Substitutions in a minibinder against a bacterial acyltransferase

Target, a bacterial acyltransferase: MINWLAKIIFLRIMGWRVVGNFPKLNKFILAVVPHNRNFDFIVGVLTRAVINEEVNFIGKKELFNPLTGWFFTSMGGSPINRDKNENNVTTISEIFNQRELFRLAIAPEGTRKKVNRWKTGFYHIALKANVPILLVNFNYKVKKVSFLKLFYPSGDLKKDFNIMEGYFNKAMQLKS

Starting binder: DKLEVAKELLQMLIEVVEELLKLAQEKIEEIRESGSGNGDSEEDEQILEEVYRILEKLEKFLRERLEEVMKKMAEEKAA

Predicted starting complex, target first:
């Protein structure tokens, strides 16, 4: 029922397409690029419903209050408290150990703040949790969600980032 | 600060639903203007019209929840 409605809304009304293969694995990170719009959350939720797969995100603890928690939890969200723990890599990596199914969506670009470089947290989480990274592209100009590559980190951050950025650069060629 | 989070969520969802209603209406009008009148076009139009009705009900629900949240926020400021 929700899948049928999401297909009508996302594919027919909004005109989006979903291309590429979603991995048949229980645990991995989804690196979503670009992720610079407030609307990215809606695109992600609708994609999750269209493909009928559980995809998770981590959110501020304030989102999981009694008034709104049911919404964010139903969308795959998990709370995290950052106020006393500076190393979120360890905290998030432990969630992978605690759950049988955890496919965590993260934006390497962060919150569009002062630097246009990828943050490294998602990569270190993947290494510590020993999970691969699915490269996911949102292209708003052609309205396409693409599952580009299931990438296995080597431990060499510079080398791996160059490779992953290459996949995203190729995917974005169509908008220019 | 639970009420502020709920308010912001509801406002975002209402904006999304309003945009979806606009897009759905545009798709329905496109089908009507193509004027084929065959069974496939009428079935597509009926499906989109049903989704439009679902979205209208969702918008009404969200707006009622937003009114409740804003009323509670006003009561807290008065106390």
């Amino acid at each position: 029922m929700i899948n049928w409605l999401a297909k009508i809304i996302f594919l027919r009304i909004m005109g989006w397409r979903v291309v590429g293969n979603f991995p048949k694995l229980n645990k991995f990170i989804l690196a979503v690029v670009p992720h610079n719009r407030n609307f990215d959350f809606i695109v992600g939720v609708l994609t999750r419903a269209v493909i009928n797969e559980e995809v998770n995100f981590i959110g501020k603890k304030e989102l999981f209050n009694p008034l709104t928690g049911w919404f964010f939890t139903s969308m795959g969200g998990s709370p995290i408290n950052r106020d006393k723990n500076e190393n979120n890599v360890t905290t998030i990596s432990e969630i992978f150990n605690q759950r049988e199914l955890f496919r965590l969506a993260i934006a390497p670009e962060g919150t569009r703040k002062k630097v246009n470089r990828w943050k490294t947290g998602f990569y270190h989480i993947a290494l510590k949790a020993n999970v691969p990274i699915l490269l996911v592209n949102f292209n708003y100009k052609v309205k396409k969600v693409s599952f580009l590559k299931l990438f296995y980190p080597s431990g060499d951050l510079k080398k791996d980032f160059n490779i992953m950025e290459g996949y995203f650069n190729k995917a974005m060629q169509l908008k220019s | 600060d639970k009420l502020e989070v709920a308010k912001e969520l509801l406002q975002m969802l209402i904006e999304v639903v309003e945009e979806l209603l606009k897009l759905a209406q545009e798709k329905i009008e496109e089908i009507r203007e193509s004027g084929s009148g065959n069974g496939d076009s009428e079935e597509d139009e009926q499906i989109l019209e049903e989704v439009y009705r679902i979205l209208e009900k969702l918008e009404k629900f969200l707006r009622e929840r937003l009114e409740e949240v804003m009323k509670k926020m006003a009561e807290e400021k008065a106390a």

All structures and effects on binding described here are computed estimates, and none has been tested by experiment.

1. What happens with Ala6 to Val and Leu23 to Lys, in the binder's first helix? In the starting design, which is the first baseline, Ala6 rests against the target's Leu67 and Leu23 against its Met14. Prediction: The variant ranks far lower and is dropped. It cannot be placed reliably on the target, so there are no new contacts to interpret, and either substitution could be responsible.

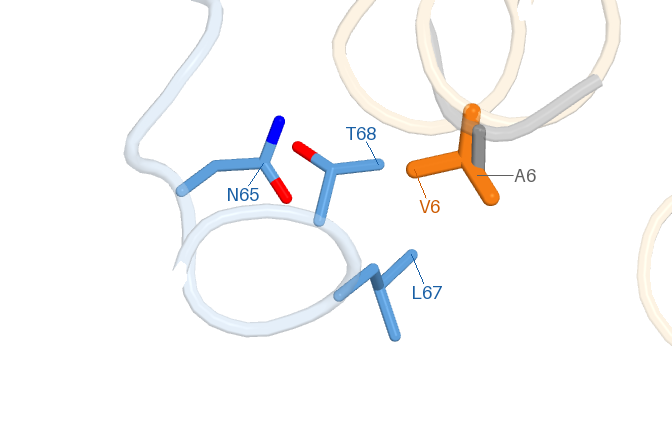
Ala6 to Val, overlaid on the earlier design's pose near target Asn65, Leu67 and Thr68, with the old side chain gray, the new one orange and target residues blue. Throughout, dashed lines are the polar contacts of just the one model drawn; some don't hold up in repeat predictions, and the text doesn't count them.

2. How does Asp44 to Leu fare? This aspartate, in the binder's second helix, forms a salt bridge with target Arg12. Prediction: The substitution is predicted to be deleterious, and the baseline stays. Leucine only grazes Arg12 and cannot pair with its positive charge, which probably accounts for the loss in this design.

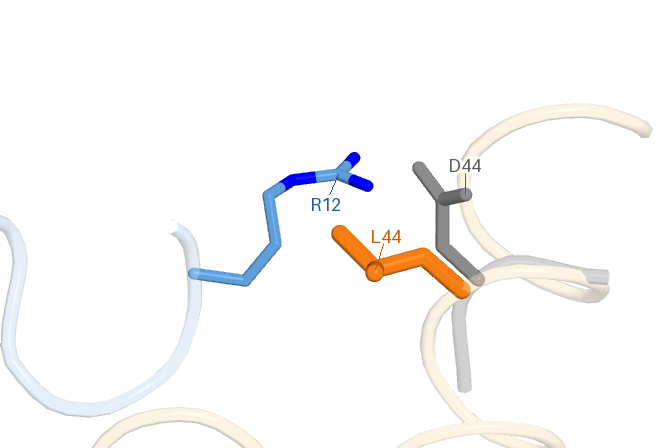
Asp44 to Leu, beside target Arg12.

3. What does Leu23 to Arg do by itself, where the binder meets target Met14? Prediction: Predicted affinity decreases sharply, and leucine is retained. No dependable bound arrangement emerges. A plausible reading is that this baseline cannot afford to trade a nonpolar contact with methionine for a charged group.

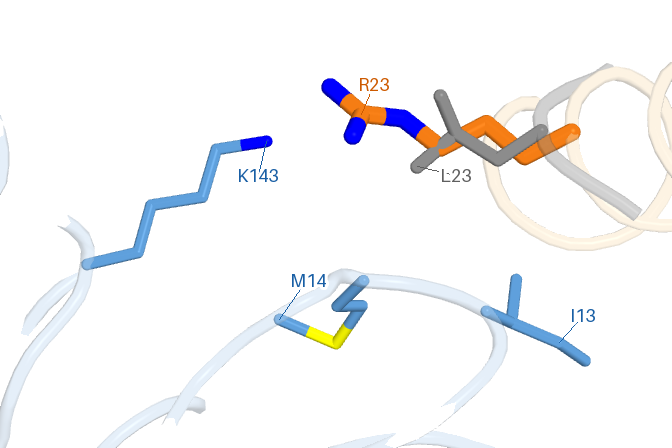
Leu23 to Arg, with target Ile13, Met14 and Lys143.

4. What follows from Ala6 to Ile alone, which enlarges the side chain facing target Leu67? Prediction: This is a large predicted loss, so alanine stays. The binder's position is too uncertain for contacts to explain it. Isoleucine, like valine, branches right next to the backbone, and that shape may fit poorly at this helical site.

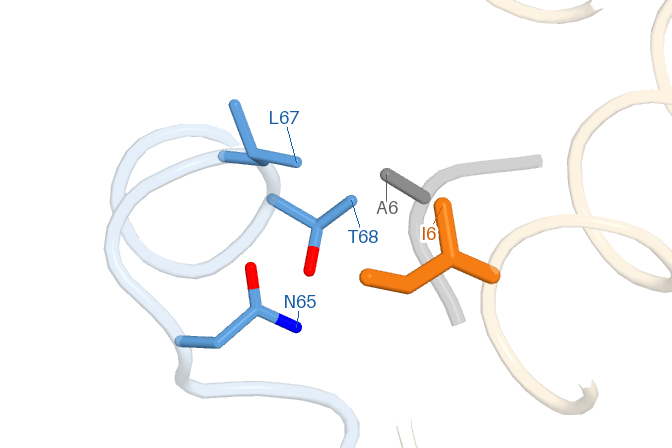
Ala6 to Ile, near target Asn65, Leu67 and Thr68.

5. How does the binder respond to Ile47 to Asp? The isoleucine, in the second helix, lies against target Trp4 and Ile8. Prediction: The variant ranks higher and becomes the baseline. Asp47 keeps those neighbors and adds a salt bridge to target Arg12. Binder Glu50 now reaches target Trp4, and binder Val51 reaches target Trp4 and Ile9. Both the charge pairing and a closer fit of the helix may contribute.

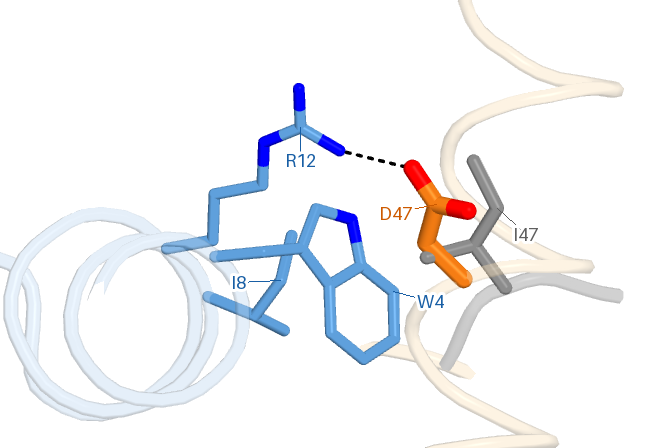
Ile47 to Asp, with target Trp4, Ile8 and Arg12.

6. What is the effect of Lys2 to Pro together with Leu20 to Ile? Lys2, at the start of the first helix, touches target Asn65, while Leu20 meets target Ile9 and Met14. Prediction: The pair is predicted to be beneficial, and both are carried forward. Pro2 stays against Asn65, Ile20 adds target Ile13 to its neighbors, and a hydrogen bond involving the backbone links binder Asp44 to target Arg12. Proline often suits a helix's first turn, and isoleucine may fit the nonpolar patch better, but their contributions cannot be separated.

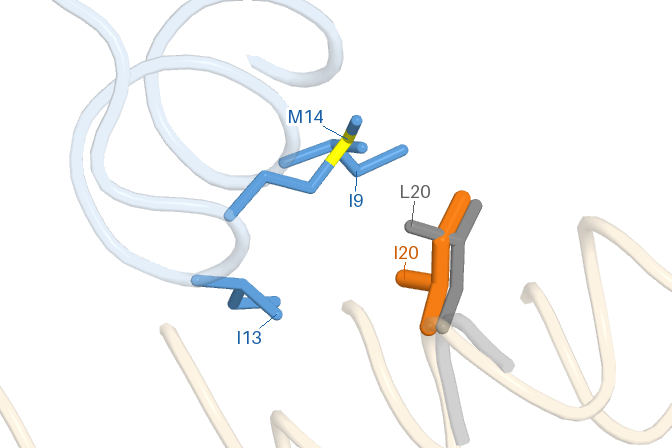
Leu20 to Ile, among target Ile9, Ile13 and Met14.

7. What comes of Leu13 to Asp with Val16 to Ile? Midway along the first helix, Leu13 contacts target Phe71, and Val16 contacts target Phe39 and Ile42. Prediction: The variant ranks much worse and is set aside. Ile16 keeps valine's partners, but Asp13 makes no lasting contact. Binder Leu3, Val5 and Leu9 lose touch with target Leu67, Leu63 and Phe71, respectively. A carboxylate facing an aromatic ring is the likelier cause, though it is not tested alone.

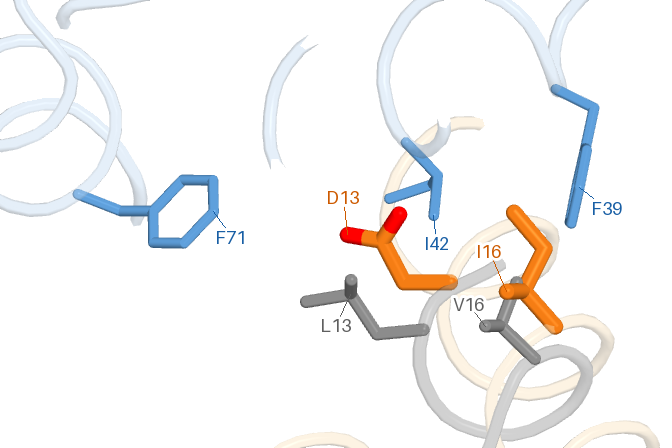
Leu13 to Asp and Val16 to Ile, with target Phe39, Ile42 and Phe71.

8. How do Leu9 to Asn and Ala24 to Leu compare with the baseline? Leu9 sits among target Thr68, Phe71 and Phe72, and Ala24 adjoins target Ile13. Prediction: Predicted affinity decreases greatly, and neither is kept. Asn9 retains only Phe72, while Leu24 still meets Ile13. Binder Leu23 and Lys27 also reach that isoleucine, and binder Leu10 reaches Thr68, but the binder's Pro2, Leu3 and Val5 lose contacts. A small polar residue at position 9 may leave the start of the helix poorly anchored.

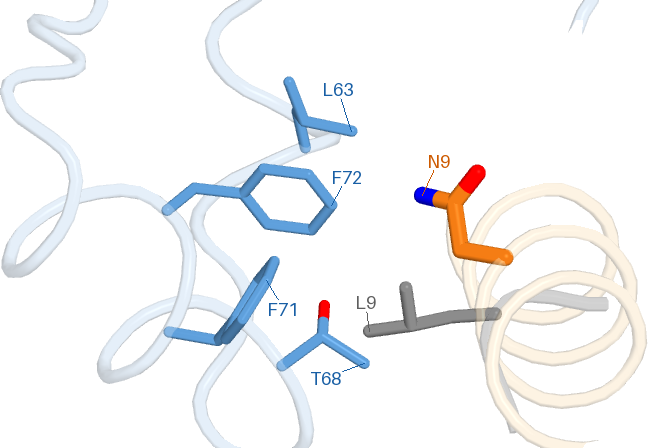
Leu9 to Asn, with target Leu63, Thr68, Phe71 and Phe72.

9. What about Leu9 to Gln with Leu13 to Ile? Both leucines lie against target Phe71, and Leu9 also against target Thr68 and Phe72. Prediction: The combination is predicted to be strongly deleterious, leaving the baseline in place. Gln9 touches target Leu63 instead, and binder Ile13 has no consistent partner. Binder Pro2, Leu3 and Leu23 lose contacts too, although binder Leu55 gains target Ile9. Losing the nonpolar cover over the phenylalanines is a likely explanation.

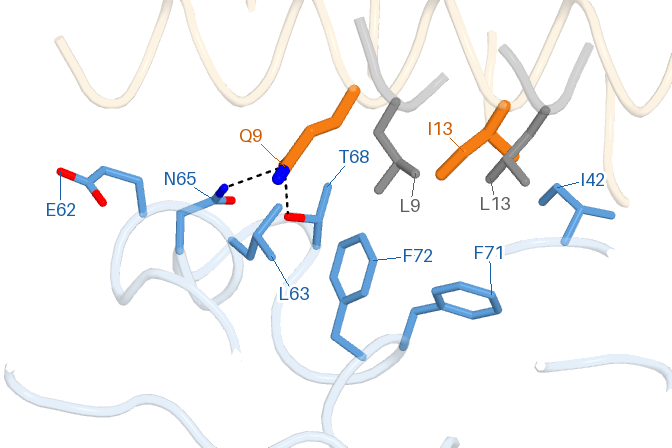
Leu9 to Gln and Leu13 to Ile, with target residues including Leu63, Thr68, Phe71 and Phe72.

10. Where does a variant with Ala6 to Lys and Glu50 to Gln rank? Ala6 faces target Leu67, and Glu50, in the second helix, leans on target Trp4. Prediction: It ranks about level with the baseline and is not adopted. Lys6 touches target Leu67 and Thr68, Gln50 keeps Trp4, and binder Asp47 loses target Ile8. Position 6 thus seems to have room for a long, flexible side chain. This points to branching over size as the earlier difficulty, although the baseline has also changed.

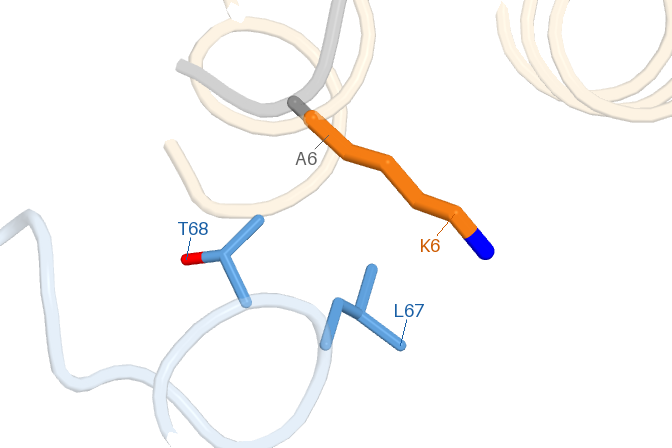
Ala6 to Lys, beside target Leu67 and Thr68.

11. What results from Val5 to Ala and Leu55 to Val? Val5 contacts target Leu63 and Thr68, whereas Leu55, in the second helix, only brushes target Ile9. Prediction: The result is a predicted loss, and both are discarded. Ala5 keeps just a faint contact with Leu63, and Val55 remains marginal. Binder Leu23 gains target Ile13, while the backbone hydrogen bond between binder Asp44 and target Arg12 disappears. Reduced packing at position 5 is a reasonable suspect.

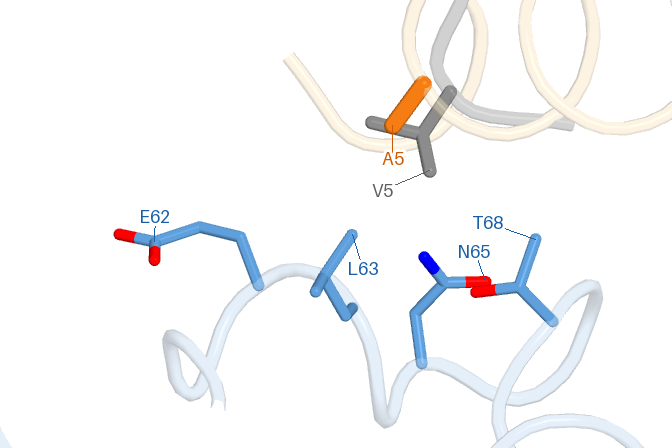
Val5 to Ala, with target Glu62, Leu63, Asn65 and Thr68.

12. How do Leu9 to Phe and Leu13 to Glu fare? Between them, these leucines cover target Thr68, Phe71 and Phe72. Prediction: The variant ranks far lower, so the leucines remain. Phe9 meets target Phe41, Phe71 and Phe72, but Glu13 scarcely reaches Phe71, and binder Leu3 parts from target Leu67. Removing leucine from position 13 may outweigh the aromatic contacts, or the larger ring at position 9 may itself displace the helix.

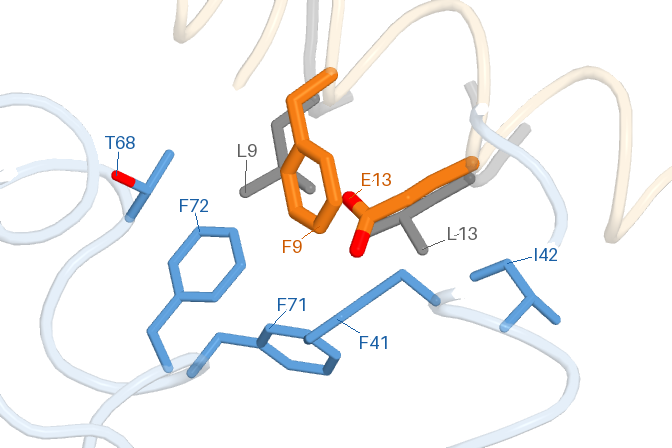
Leu9 to Phe and Leu13 to Glu, with target Phe41, Ile42, Thr68, Phe71 and Phe72.

13. What happens with Val5 to Ile and Ala24 to Glu? Val5 lies against target Leu63 and Thr68, and Ala24 against target Ile13. Prediction: Predicted affinity decreases, and the baseline holds. Ile5 keeps Thr68 but exchanges Leu63 for target Glu62. Glu24 still touches Ile13, and binder Asp44 loses its backbone hydrogen bond with target Arg12. The cost could come from the altered fit at position 5, from a charge beside a nonpolar residue, or from both.

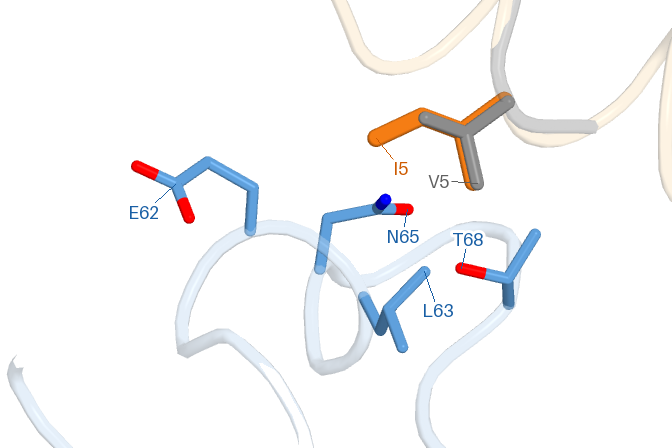
Val5 to Ile, with target Glu62, Leu63, Asn65 and Thr68.

14. What do Met12 to Phe and Lys27 to Arg do? Both sit in the first helix, with Met12 against target Ile42 and Lys27 just within reach of target Arg12 and Ile13. Prediction: They bring a predicted gain and join the baseline. Phe12 spans target Asn38 and Ile42, and Arg27 settles against Ile13. Binder Ile20 loses that isoleucine, and binder Asp44 loses its backbone hydrogen bond. The broader side chains may cover the target more fully, but neither can be credited alone.

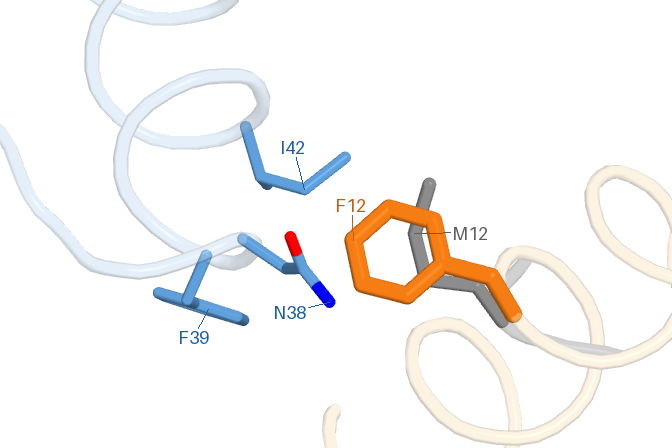
Met12 to Phe, with target Asn38, Phe39 and Ile42.

15. How do Leu23 to Arg and Asp44 to Leu behave together on this baseline? Leu23 contacts target Met14, and Asp44 pairs with target Arg12. Prediction: The pair is predicted to be neutral and is not taken up, although each was deleterious in the starting design. Arg23 comes near the like charge of target Lys143, while Leu44 lies along Arg12. Binder Ile20 and Leu55 gain target Ile13 and Ile9, respectively. This packing may compensate, or the substitutions adopted since the start may make the interface more tolerant.

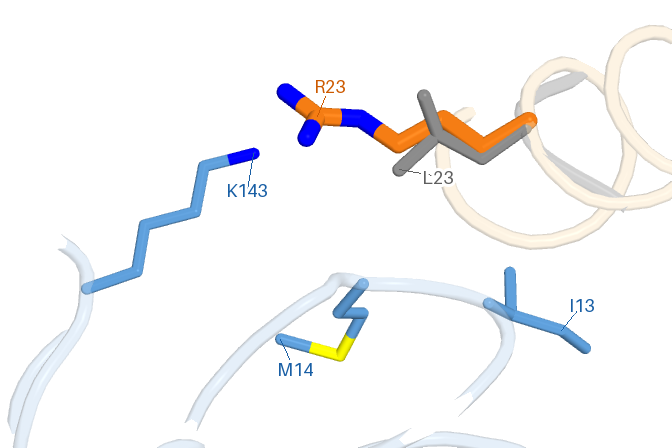
Leu23 to Arg, near target Ile13, Met14 and Lys143.

16. What is the effect of Lys72 to Ala? This lysine, late in the binder's second helix, has no persistent contact with the target. Prediction: The ranking is essentially unchanged, and the baseline stays. Alanine makes no regular contact either, as expected away from the interface. Binder Val5 loses target Leu63, a distant change with no evident explanation.

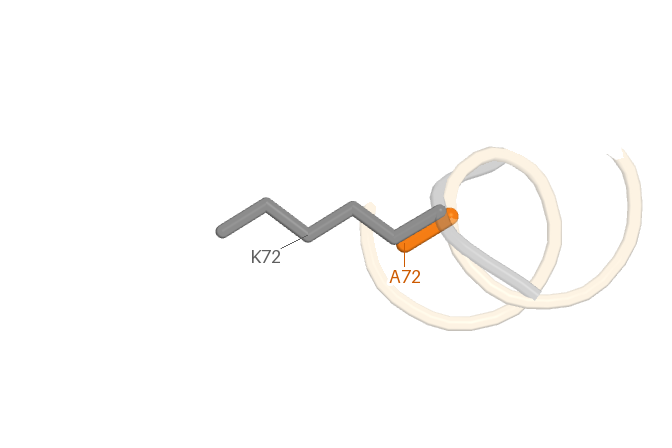
Lys72 to Ala, with no target residue near enough to show.

17. What follows from Val16 to Thr with Glu19 to Tyr? In the first helix, Val16 meets target Phe39 and Ile42, while Glu19 has no regular partner on the target. Prediction: Predicted affinity stays about the same, and neither is carried forward. Thr16 keeps Ile42 but gives up Phe39, which Tyr19 now touches. The tyrosine may make up for what is lost at position 16.

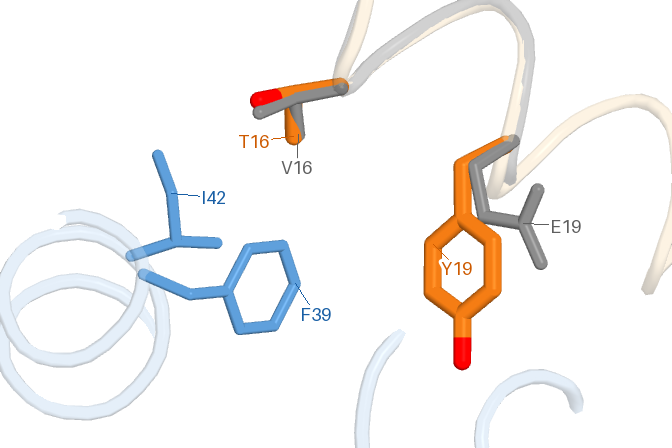
Val16 to Thr and Glu19 to Tyr, with target Phe39 and Ile42.

18. Where do Arg27 to Asn and Leu48 to Tyr leave the design? The original residues approach target Ile13 from the first and second helices, respectively. Prediction: The variant ranks worse and is dropped. Asn27 hardly reaches Ile13, while Tyr48 spreads over target Ile8, Arg12 and Ile13. Binder Val51 and Leu55 gain contacts, but binder Asp47 loses target Trp4. The added contacts do not explain the result; the shorter residue at 27 or crowding by tyrosine might.

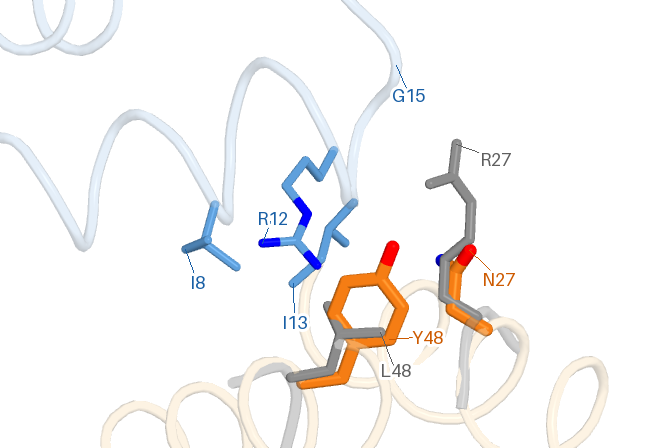
Arg27 to Asn and Leu48 to Tyr, with target Ile8, Arg12, Ile13 and Gly15.

The best design overall is variant 14, which ranks far higher than the start and has a confidently modeled interface. It carries Lys2 to Pro, Met12 to Phe, Leu20 to Ile, Lys27 to Arg and Ile47 to Asp.

Final binder: DPLEVAKELLQFLIEVVEEILKLAQERIEEIRESGSGNGDSEEDEQDLEEVYRILEKLEKFLRERLEEVMKKMAEEKAA

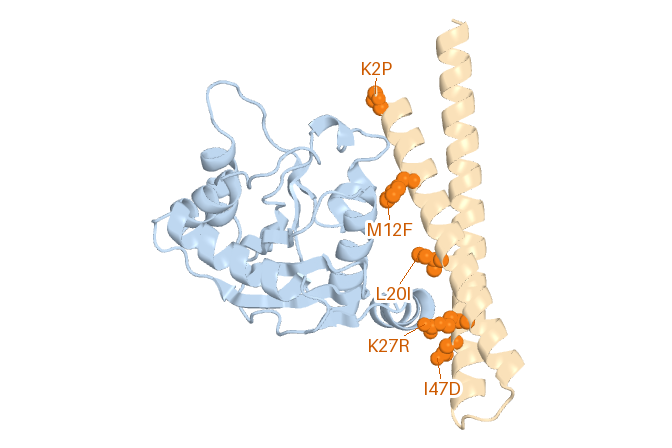
The final complex, with the target pale blue, the binder pale orange and side chains that differ from the start as orange spheres.

The predictions favor a mostly nonpolar face spread over two helices. Binder Leu9 and Leu13 appear central, covering the aromatic patch around target Phe71. Every variant that puts a polar or charged residue at either position ranks far lower, though each also carries a second substitution. Valine is favored at binder position 5, against target Leu63 and Thr68. Alanine suits position 6, where lysine seems tolerated. Further along, binder Phe12 and Val16 cover target Asn38, Phe39 and Ile42, while binder Ile20, Leu23, Ala24 and Arg27 cover target Ile9, Ile13 and Met14. The support for Pro2 with Ile20, and for Phe12 with Arg27, applies to each pair as a whole.

On the second helix, the predictions favor nonpolar Leu48 and Val51 against the target's first helix, with acidic residues near target Arg12. Aspartate at binder position 47 is the only substitution shown to give a predicted gain by itself, although in the final model it touches target Trp4 and the salt bridge belongs to binder Asp44.

The predictions argue against polar side chains at binder positions 9 and 13, and against branching next to the backbone at position 6. Replacing binder Leu23 or Asp44 is a risk that depends on the rest of the design, so such substitutions need to be reassessed whenever the baseline changes.